# Antibody mutations against a heavy-metal-associated domain protein

The target is the heavy-metal-associated domain-containing protein from a Nitrososphaeria archaeon.

Target sequence: MVEGKARGVFRILNMDCTSCTRAISRTLYKLDGVIDVSFNYISDKIYVEYDPEKVTMDDIKKAVKKIGFKIIEF

Starting antibody Fv, heavy and light chains: VH: EVQLVESGGGLVQPGGSLRLSCAASGFTDKIKFLHWVRQAPGKGLEWVAYINTNGDLTYYADSVKGRFTISADTSKNTAYLQMNSLRAEDTAVYYCARELLAGSITLDYFDYWGQGTLVTVSS VL: DIQMTQSPSSLSASVGDRVTITCRASQSIGNNLAWYQQKPGKAPKLLIYSASTLQSGVPSRFSGSRSGTDFTLTISSLQPEDFATYYCQQVDYVGATTFGQGTKVEIK

Co-folded model of the target and the binder:
């Protein structure tokens, strides 16, 4: 049973750097309501599990943009 | 009424191991990041490591990489620092600290600290 | 790889003095700097965060400022309880923390 959890996925440009995934994870886990962050390096996708009562996908995307990454909409 | 309590310090020989605990109590919300910071006698503060709430993001100071492991047990509201291959320069008071929660985001600063636990590495 | 140079390493002052402590970052860190007070045998206490924001419960005689990569902690009128060691702190983009070397404020 999934209790108020939501999932989002998005892609970013230039995820190919040694410290990029650590910086992104650090940034997202600083947001209250982010539960899990994982990466697919083959597809350059970021998967976020979150509590939609505390944080939105817009908040998550804004945080990633603020540290200098460009999000690819699809 | 928010408290962080370190335990597990003591005297250990070089090359030995020790596990520190940081127990959290009195919090109304989850801690997002917990840090270990140490201070050698008469010296300044040195950051050691951090861990996030679910335990999947950790980071270490270069001086301890490969020797120390930070972990967490959220069911017990406790973080751990496993210290292996201890050296004399690891002698310090070890503090745990949480990141400041400002509304819906943590900031990089430490607003609550434990009182510390002393680790002495002596031959 | 950001280095913090804190100065002076110690100073002597009298009650009522204006005290200034400086941290310099080796590169731009924006306003991402904090100041801590530590008394002997105690854990550090957060005074100032985000360069100039006073933490709740900290007396207004403490203030912080920034000019470029130079950060200053000021105590406008030193009180007996302010004799302590002060540290600045910065955090890099992956969350690694660097403290300044500390400034010990002693009674003259």
């Amino acid at each position: 049973m999934v209790e108020g959890k939501a999932r989002g996925v998005f892609r970013i440009l230039n995820m190919d750097c040694t410290s990029c995934t650590r910086a992104i994870s650090r940034t997202l886990y600083k947001l209250d309501g982010v539960i899990d962050v994982s990466f697919n390096y083959i597809s350059d996708k970021i998967y976020v599990e979150y509590d939609p009562e505390k944080v939105t996908m817009d908040d998550i995307k804004k945080a990633v943009k603020k540290i200098g990454f460009k999000i690819i909409e699809f | 009424e928010v408290q962080l309590v370190e335990s597990g310090g003591g005297l250990v020989q070089p090359g030995g191991s020790l596990r520190l605990s940081c127990a959290a109590s009195g919090f109304t919300d989850k801690i997002k990041f917990l840090h270990w910071v140490r201070q050698a006698p008469g010296k300044g503060l040195e950051w050691v490591a951090y861990i996030n709430t679910n335990g999947d993001l950790t980071y270490y100071a270069d001086s301890v990489k490969g020797r120390f492991t930070i972990s967490a047990d959220t069911s017990k509201n406790t973080a751990y620092l496993q210290m292996n291959s201890l050296r004399a320069e690891d002698t310090a008071v070890y503090y745990c600290a949480r990141e400041l929660l400002a509304g819906s985001i943590t900031l990089d600063y430490f607003d609550y600290w434990g009182q510390g636990t002393l680790v002495t590495v002596s031959s | 790889d950001i280095q913090m140079t804190q100065s002076p390493s110690s100073l002597s002052a009298s009650v009522g003095d204006r005290v200034t402590i400086t941290c310099r970052a080796s590169q731009s860190i924006g306003n991402n700097l904090a100041w801590y007070q530590q008394k002997p045998g105690k854990a550090p206490k957060l005074l100032i965060y985000s360069a100039s924001t006073l933490q709740s419960g900290v007396p207004s005689r403490f203030s912080g400022s920034r000019s470029g990569t130079d950060f200053t902690l000021t105590i406008s009128s030193l009180q007996p309880e302010d004799f302590a060691t002060y540290y600045c702190q910065q955090v890099d983009y992956v969350g690694a923390t660097t403290f300044g070397q500390g400034t010990k404020v002693e009674i003259k």

Every structure and every binding effect described here is computed, not measured in a laboratory. Residues are numbered sequentially along each chain.

## Round 1: heavy D56E + light Y93F

Heavy D56 sits in CDR-H2, where it hydrogen-bonds to target Y29 and lies against its ring, with the like charge of target D36 close by. Light Y93, in CDR-L3, rests on target S19 and A23. The mutations lengthen the acid and remove the tyrosine's hydroxyl.

The prediction barely moves: the variant ranks level with the starting design, which remains the baseline. Heavy E56 keeps the hydrogen bond to Y29 and the nearby D36, but no longer lies against the ring. Light F93 makes only slight contact with S19, A23 and R26. Keeping the acid's charge probably preserves most of what position 56 does.

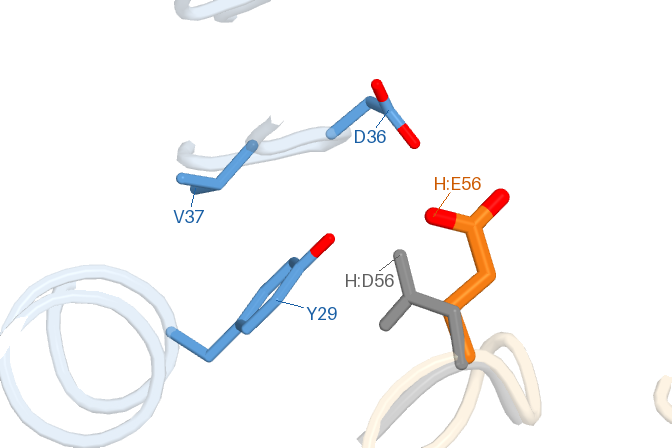
Heavy D56E beside target residues Y29, D36 and V37, with the old side chain in gray, the new one in orange and the target in blue. Each close-up shows one of several predicted models, with close polar atoms joined by dashes; a bond that most other predictions lack is treated as absent in the text.

## Round 2: heavy Y109F + light Y93L + light V94Y

Heavy Y109, in CDR-H3, has no steady contact with the target. Light Y93 covers target S19 and A23, and its neighbor V94 covers R22 and A23.

The modelled interface improves, and this variant becomes the baseline. Light L93 now sits against A23 and I67, while light Y94 spans S19, R22 and A23. Heavy F109 still has no steady contact. A likely reason is that tyrosine offers more surface than valine at light 94, but the three mutations arrive together and none can claim the gain alone.

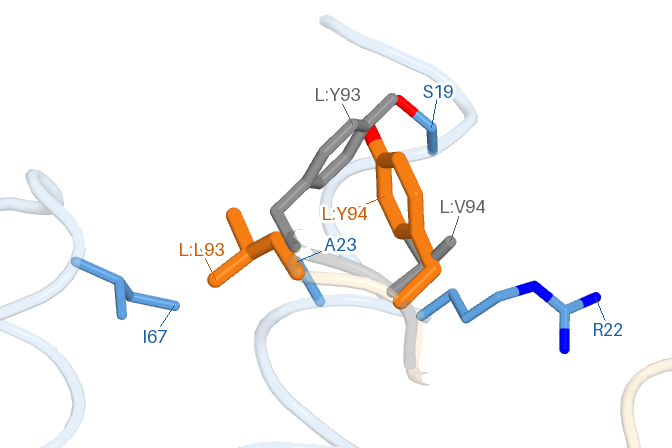
Light V94Y and light Y93L beside target residues S19, R22, A23 and I67.

## Round 3: heavy Y50V + light L93D + light G95S

Heavy Y50, in CDR-H2, and light G95, in CDR-L3, each graze target R26. Light L93 nestles against A23 and I67.

Predicted affinity falls by a large margin, so the baseline is unchanged. The model finds no reliable placement for the variant, which means there are no new contacts to read. One plausible contributor is light D93, which puts a charge where a greasy side chain met A23 and I67.

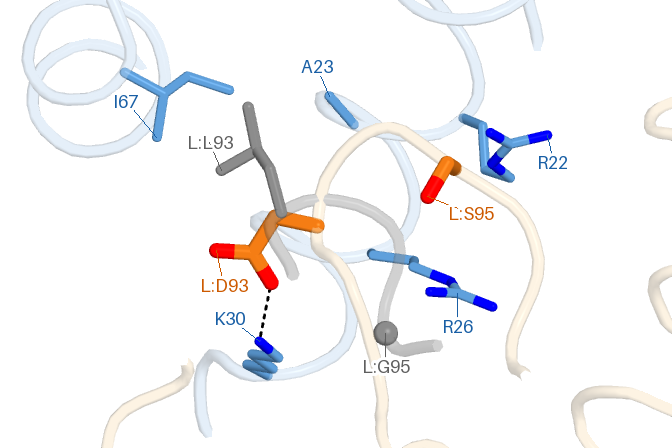
Light L93D and light G95S beside target residues R22, A23, R26, K30 and I67.

## Round 4: heavy Y50F + heavy Y59R + light G95I

Heavy Y50 and light G95 again have only marginal contact with target R26. Heavy Y59, also in CDR-H2, lies against target R22.

This variant comes out far behind in the prediction, and the baseline stays. Its pose is too uncertain to interpret contact by contact. The loss of tyrosine's aromatic surface beside R22 may matter, though the round does not separate Y59R from the other two mutations.

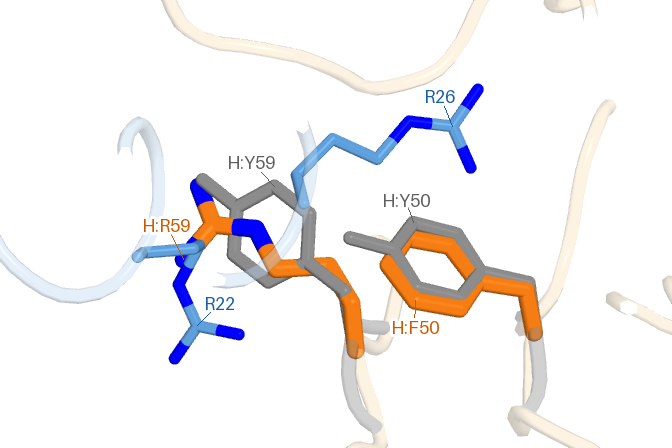
Heavy Y59R and heavy Y50F, laid onto the earlier design's pose, beside target residues R22 and R26.

## Round 5: heavy F33W + heavy I105T + light L93Y

Heavy F33, in CDR-H1, touches target R26, Y29 and K30. Heavy I105, in CDR-H3, covers K30 and L31. Light L93 contacts A23 and I67, and here it reverts to the tyrosine of the starting design.

The variant is expected to be a much weaker binder, and the baseline holds. Again the model commits to no clear pose. Threonine is smaller than isoleucine, so heavy T105 may cover K30 and L31 less well. The roles of W33 and Y93 remain open.

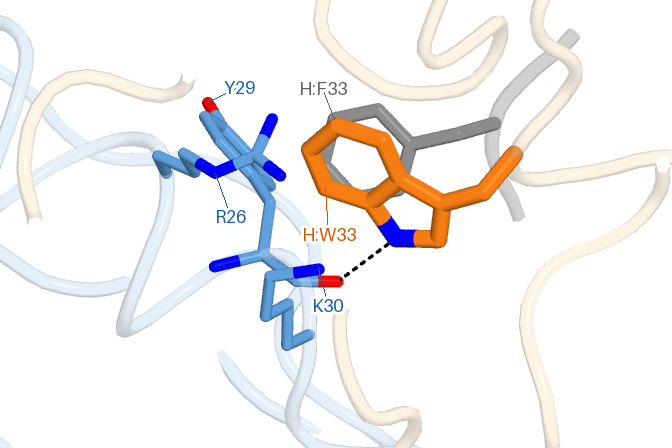
Heavy F33W beside target residues R26, Y29 and K30.

## Round 6: heavy S104G + light V91T

Heavy S104, in CDR-H3, forms a hydrogen bond with target D32, backbone to backbone. Light V91, in CDR-L3, only brushes R26.

The variant ranks better and becomes the baseline. Heavy G104 keeps its backbone bond to D32, as a residue without a side chain can, and light T91 still only brushes R26. These contacts look the same as before, so they do not explain the improvement.

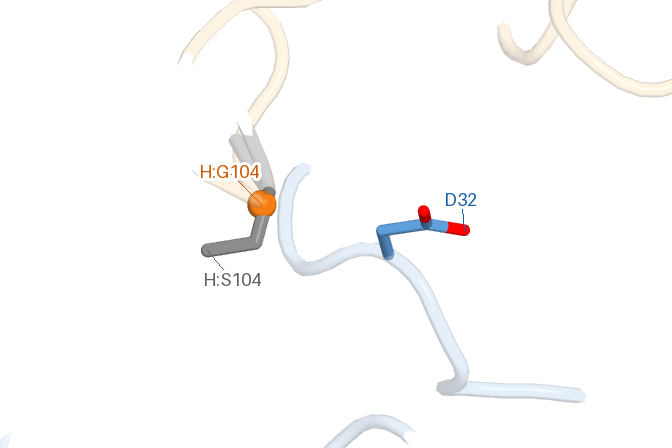
Heavy S104G beside target residue D32.

## Round 7: heavy D29S + heavy K30S + heavy T106L

Heavy D29 and heavy K30, in CDR-H1, have no steady target contact. Heavy T106, in CDR-H3, shares a backbone-to-backbone hydrogen bond with target K30.

Here the modelled interface deteriorates, and the baseline remains. Heavy L106 keeps the backbone bond and adds side-chain contact with K30, and heavy Y50 moves against R26. Heavy K32, however, loses its salt bridge with target D32. That lost charge pairing may outweigh the gains, but the round cannot say which mutation causes it.

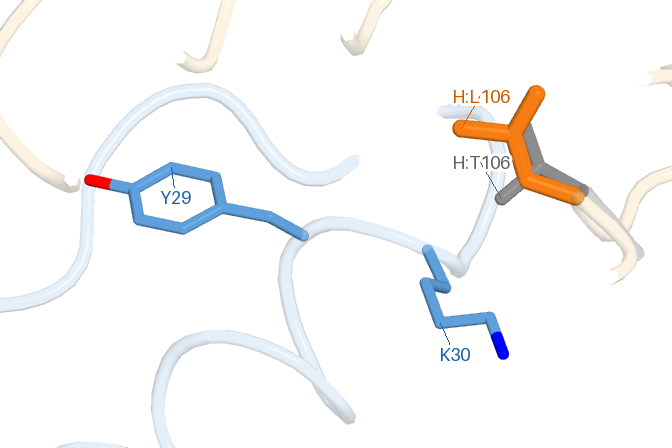
Heavy T106L beside target residues Y29 and K30.

## Round 8: heavy D56M + heavy E99Y + light G95Q

Heavy D56 hydrogen-bonds to target Y29 and touches its ring, near D36. Heavy E99, in CDR-H3, forms a salt bridge with target R26, which light G95 also grazes.

Predicted affinity drops sharply, leaving the baseline in place. No dependable pose emerges. Heavy Y99 lacks the negative charge that pairs with R26, which is a reasonable suspect among the three mutations.

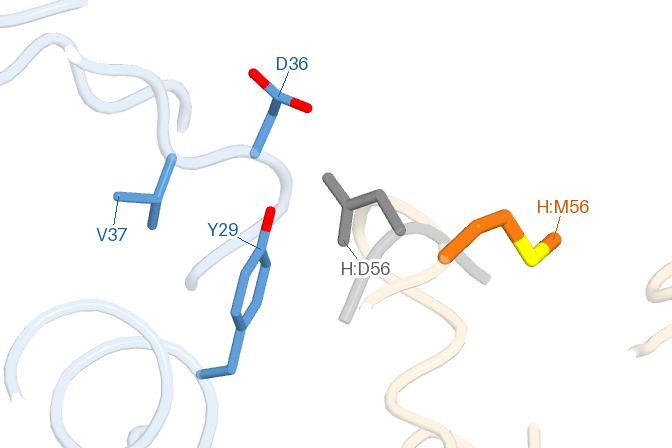
Heavy D56M, laid onto the earlier design's pose, beside target residues Y29, D36 and V37.

## Round 9: heavy F33L + heavy L57R

Heavy F33 contacts target R26, Y29 and K30. Heavy L57, in CDR-H2, covers S25, R26 and Y29.

The variant ranks far worse, and the baseline carries on. The predicted placement is unreliable. Heavy R57 would bring a positive charge toward the positive R26, a likely source of trouble, although F33L changes at the same time.

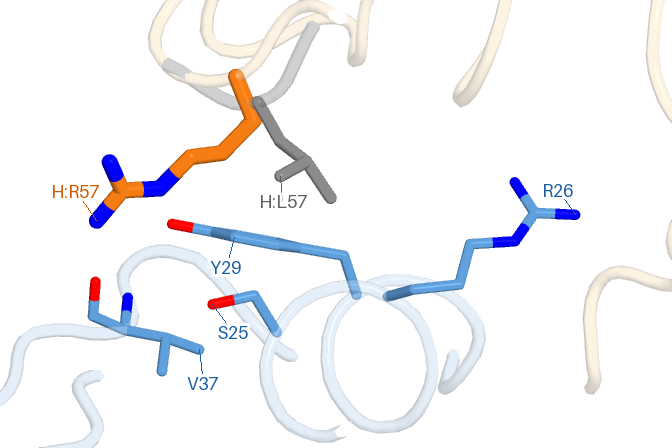
Heavy L57R, laid onto the earlier design's pose, beside target residues S25, R26, Y29 and V37.

## Round 10: heavy L100R + heavy I105R + heavy T106L

All three residues are in CDR-H3. Heavy L100 has no steady target contact, I105 covers target K30 and L31, and T106 holds its backbone bond with K30.

The variant comes out ahead in the prediction and becomes the baseline. The binder shifts on the target. Heavy R105 now touches K30 and D32, and its side chain hydrogen-bonds to the backbone of K30. Heavy L106 meets R26 and Y29, and its backbone bond moves to Y29. Heavy K32 gives up its salt bridge with D32, but touches Y29 and bonds to the backbone of I35. Heavy D56 gains a bond to the backbone of F39, while F33 no longer touches K30. Heavy R100 still has no steady contact. Arginine's positive charge probably suits the negative D32, though the credit belongs to the set.

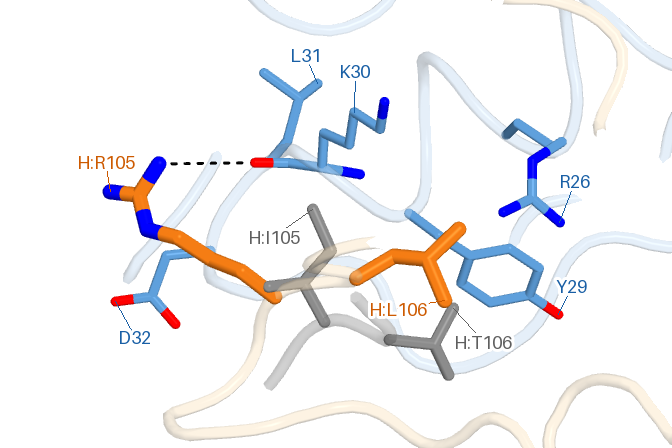
Heavy I105R and heavy T106L, with the old binder laid onto the new pose, beside target residues R26, Y29, K30, L31 and D32.

## Round 11: heavy Y59E + light L93T + light Y94V

Heavy Y59 lies against target R22. In the shifted pose, light L93 touches A23, and light Y94 covers S19, R22 and A23.

The variant is expected to bind far more weakly, so the baseline stands. The model offers no trustworthy pose. Heavy E59 has the charge opposite to R22, yet the combination still fails to compete. Loss of the aromatic ring could apply here and to Y59R alike.

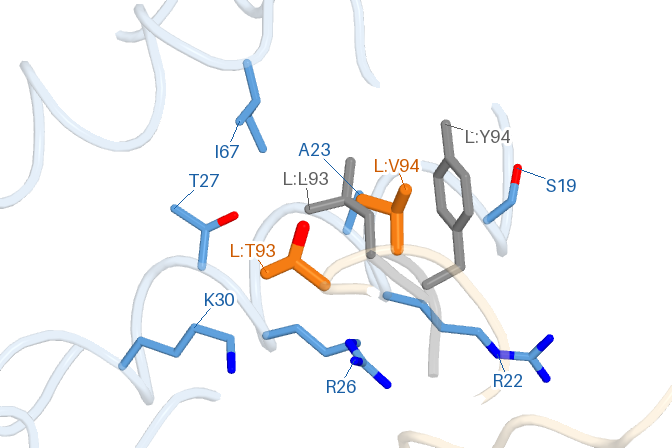
Light Y94V and light L93T beside target residues S19, R22, A23, R26, T27, K30 and I67.

## Round 12: heavy N54Y + light L93Y + light Y94P

Heavy N54, in CDR-H2, uses its side chain to hydrogen-bond to the backbone of target V37. Light L93 touches A23, and light Y94 covers S19, R22 and A23.

The modelled interface deteriorates badly, and the baseline is kept. The contacts cannot be read with any confidence. Tyrosine is much larger than asparagine, so crowding at heavy 54 is one possible cause among three.

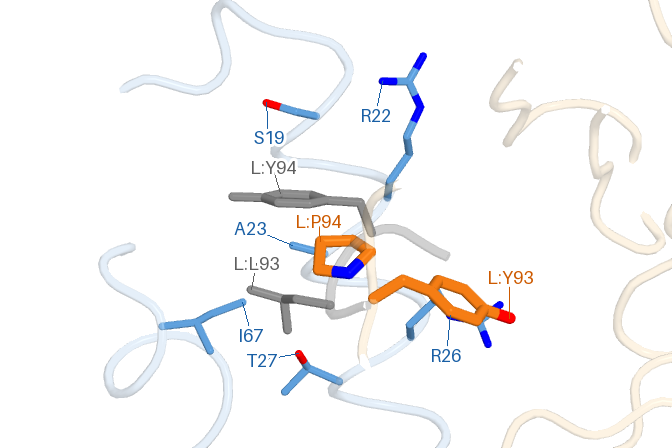
Light L93Y and light Y94P, laid onto the earlier design's pose, beside target residues S19, R22, A23, R26, T27 and I67.

## Round 13: heavy K32R + heavy L106P + light L93Y

Heavy K32, in CDR-H1, touches target Y29 and hydrogen-bonds to the backbone of I35. Heavy L106 contacts R26 and Y29 and shares a backbone bond with Y29. Light L93 rests on A23.

The prediction puts this variant far behind, with no change of baseline. The pose is unresolved. Proline has a stiffer backbone with less capacity for hydrogen bonding, which may disturb the link between heavy 106 and Y29.

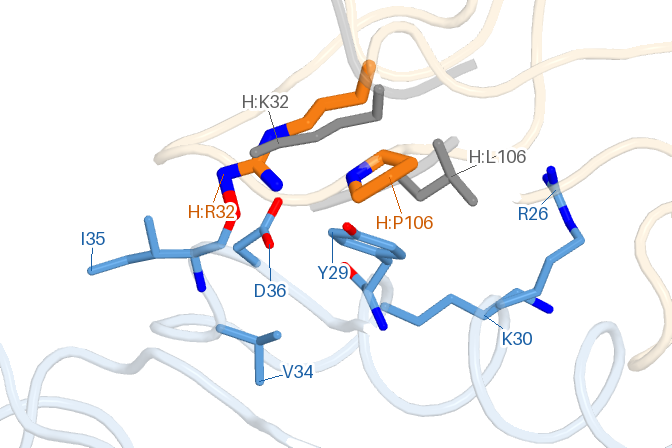
Heavy K32R and heavy L106P beside target residues R26, Y29, K30, V34, I35 and D36.

## Round 14: heavy K32R + heavy D56M + light Y94F

Heavy K32 touches target Y29 and bonds to the backbone of I35. Heavy D56 contacts S38 and F39, its side chain bonds to the backbone of F39, and its own backbone bonds to Y41. Light Y94 covers S19, R22 and A23.

Predicted affinity falls steeply, and the baseline survives. This time the pose is readable. Heavy R32 contacts and hydrogen-bonds to Y29 and forms a salt bridge with D36, but heavy M56 has no steady contact at all. Light F94 keeps S19 and A23 and loses R22. Heavy R105 also loses its bond to the backbone of K30. Methionine cannot replace aspartate's charged, hydrogen-bonding group, which probably contributes to the decline.

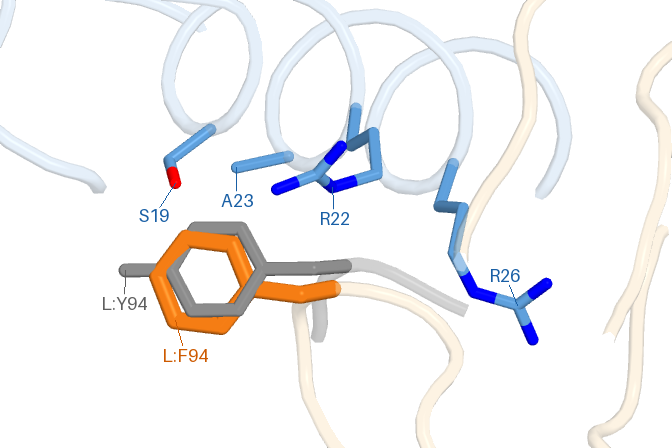
Light Y94F beside target residues S19, R22, A23 and R26.

## Round 15: heavy E99K + light G95Q

Heavy E99 forms a salt bridge with target R26, and light G95 has marginal contact with the same residue.

The variant ranks far worse, and the baseline is retained. No settled pose is available. Heavy K99 would face R26 with a like charge instead of an opposite one, a probable cost, though G95Q may share the blame.

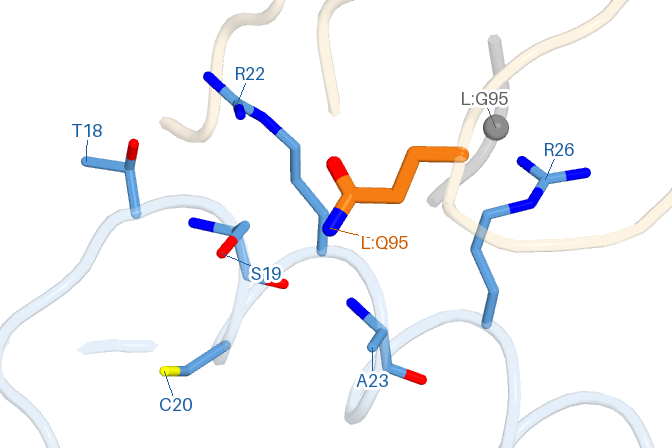
Light G95Q, laid onto the earlier design's pose, beside target residues T18, S19, C20, R22, A23 and R26.

## Round 16: heavy F33L + heavy Y50H + heavy N54F

Heavy F33 touches target Y29, Y50 grazes R22 and R26, and N54 bonds to the backbone of V37.

The variant is predicted to be a much weaker binder and does not displace the baseline. Its placement is too uncertain to show new contacts. Heavy F54 has no polar group to replace asparagine's hydrogen bond, which may be part of the problem.

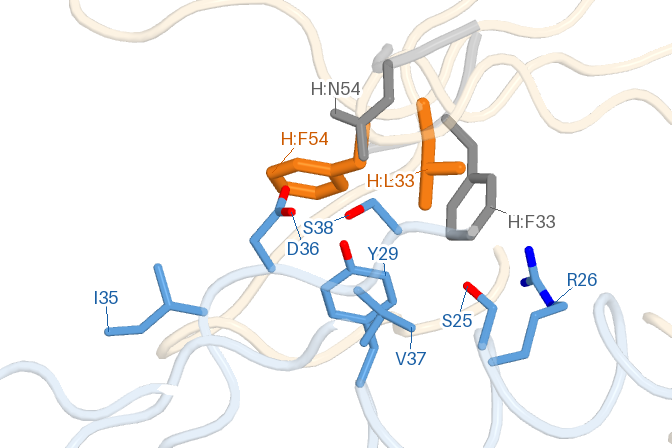
Heavy N54F and heavy F33L, laid onto the earlier design's pose, beside target residues S25, R26, Y29, I35, D36, V37 and S38.

## The best design overall

The best design is the one from round 10. It combines heavy L100R + S104G + I105R + T106L + Y109F with light V91T + Y93L + V94Y, and it ranks far better than the starting design in the prediction.

Final antibody Fv, heavy and light chains: VH: EVQLVESGGGLVQPGGSLRLSCAASGFTDKIKFLHWVRQAPGKGLEWVAYINTNGDLTYYADSVKGRFTISADTSKNTAYLQMNSLRAEDTAVYYCARERLAGGRLLDFFDYWGQGTLVTVSS VL: DIQMTQSPSSLSASVGDRVTITCRASQSIGNNLAWYQQKPGKAPKLLIYSASTLQSGVPSRFSGSRSGTDFTLTISSLQPEDFATYYCQQTDLYGATTFGQGTKVEIK

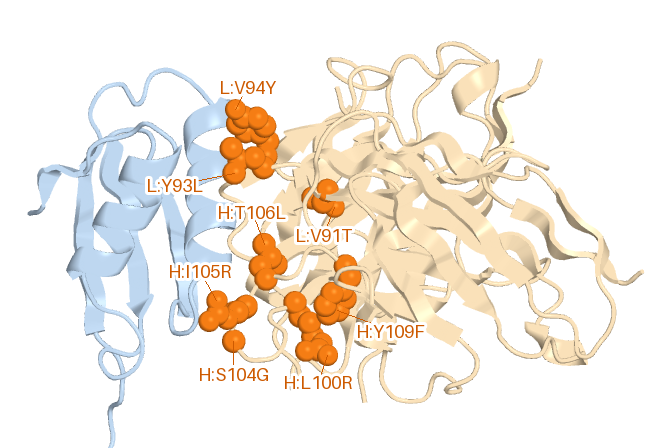
The whole final complex, with the target in pale blue, the binder in pale orange and the side chains that differ from the start as orange spheres.

## What this target wants from a binder

The predictions favor negative charge toward target R26 and K30. Heavy E99 pairs with R26, and heavy D108 with both. Replacing E99 with tyrosine or lysine accompanies large losses, though light G95Q is present each time.

Around target Y29, they favor greasy contact from heavy F33, L101 and L106, with K32 alongside. Leucine at 106 appears in both a losing and a winning set, so its value seems to depend on its partners. Arginine at 105 suits the K30 and D32 region within the winning set.

Along target V37 to Y41, small polar or acidic side chains look best: heavy N54 and D56. Large rings at 54 and methionine at 56 appear only in losing sets, whereas glutamate at 56 is tolerated in the starting design.

Near target S19, R22 and A23, the favored surface is heavy Y59 with light L93 and Y94. Charged replacements at heavy 59 do poorly whichever their sign. Light G95 is best left alone, since serine, isoleucine and glutamine all occur in sets that fall far behind. Most of these mutations were tested in company, so these are leads for single-mutation tests, not settled rules.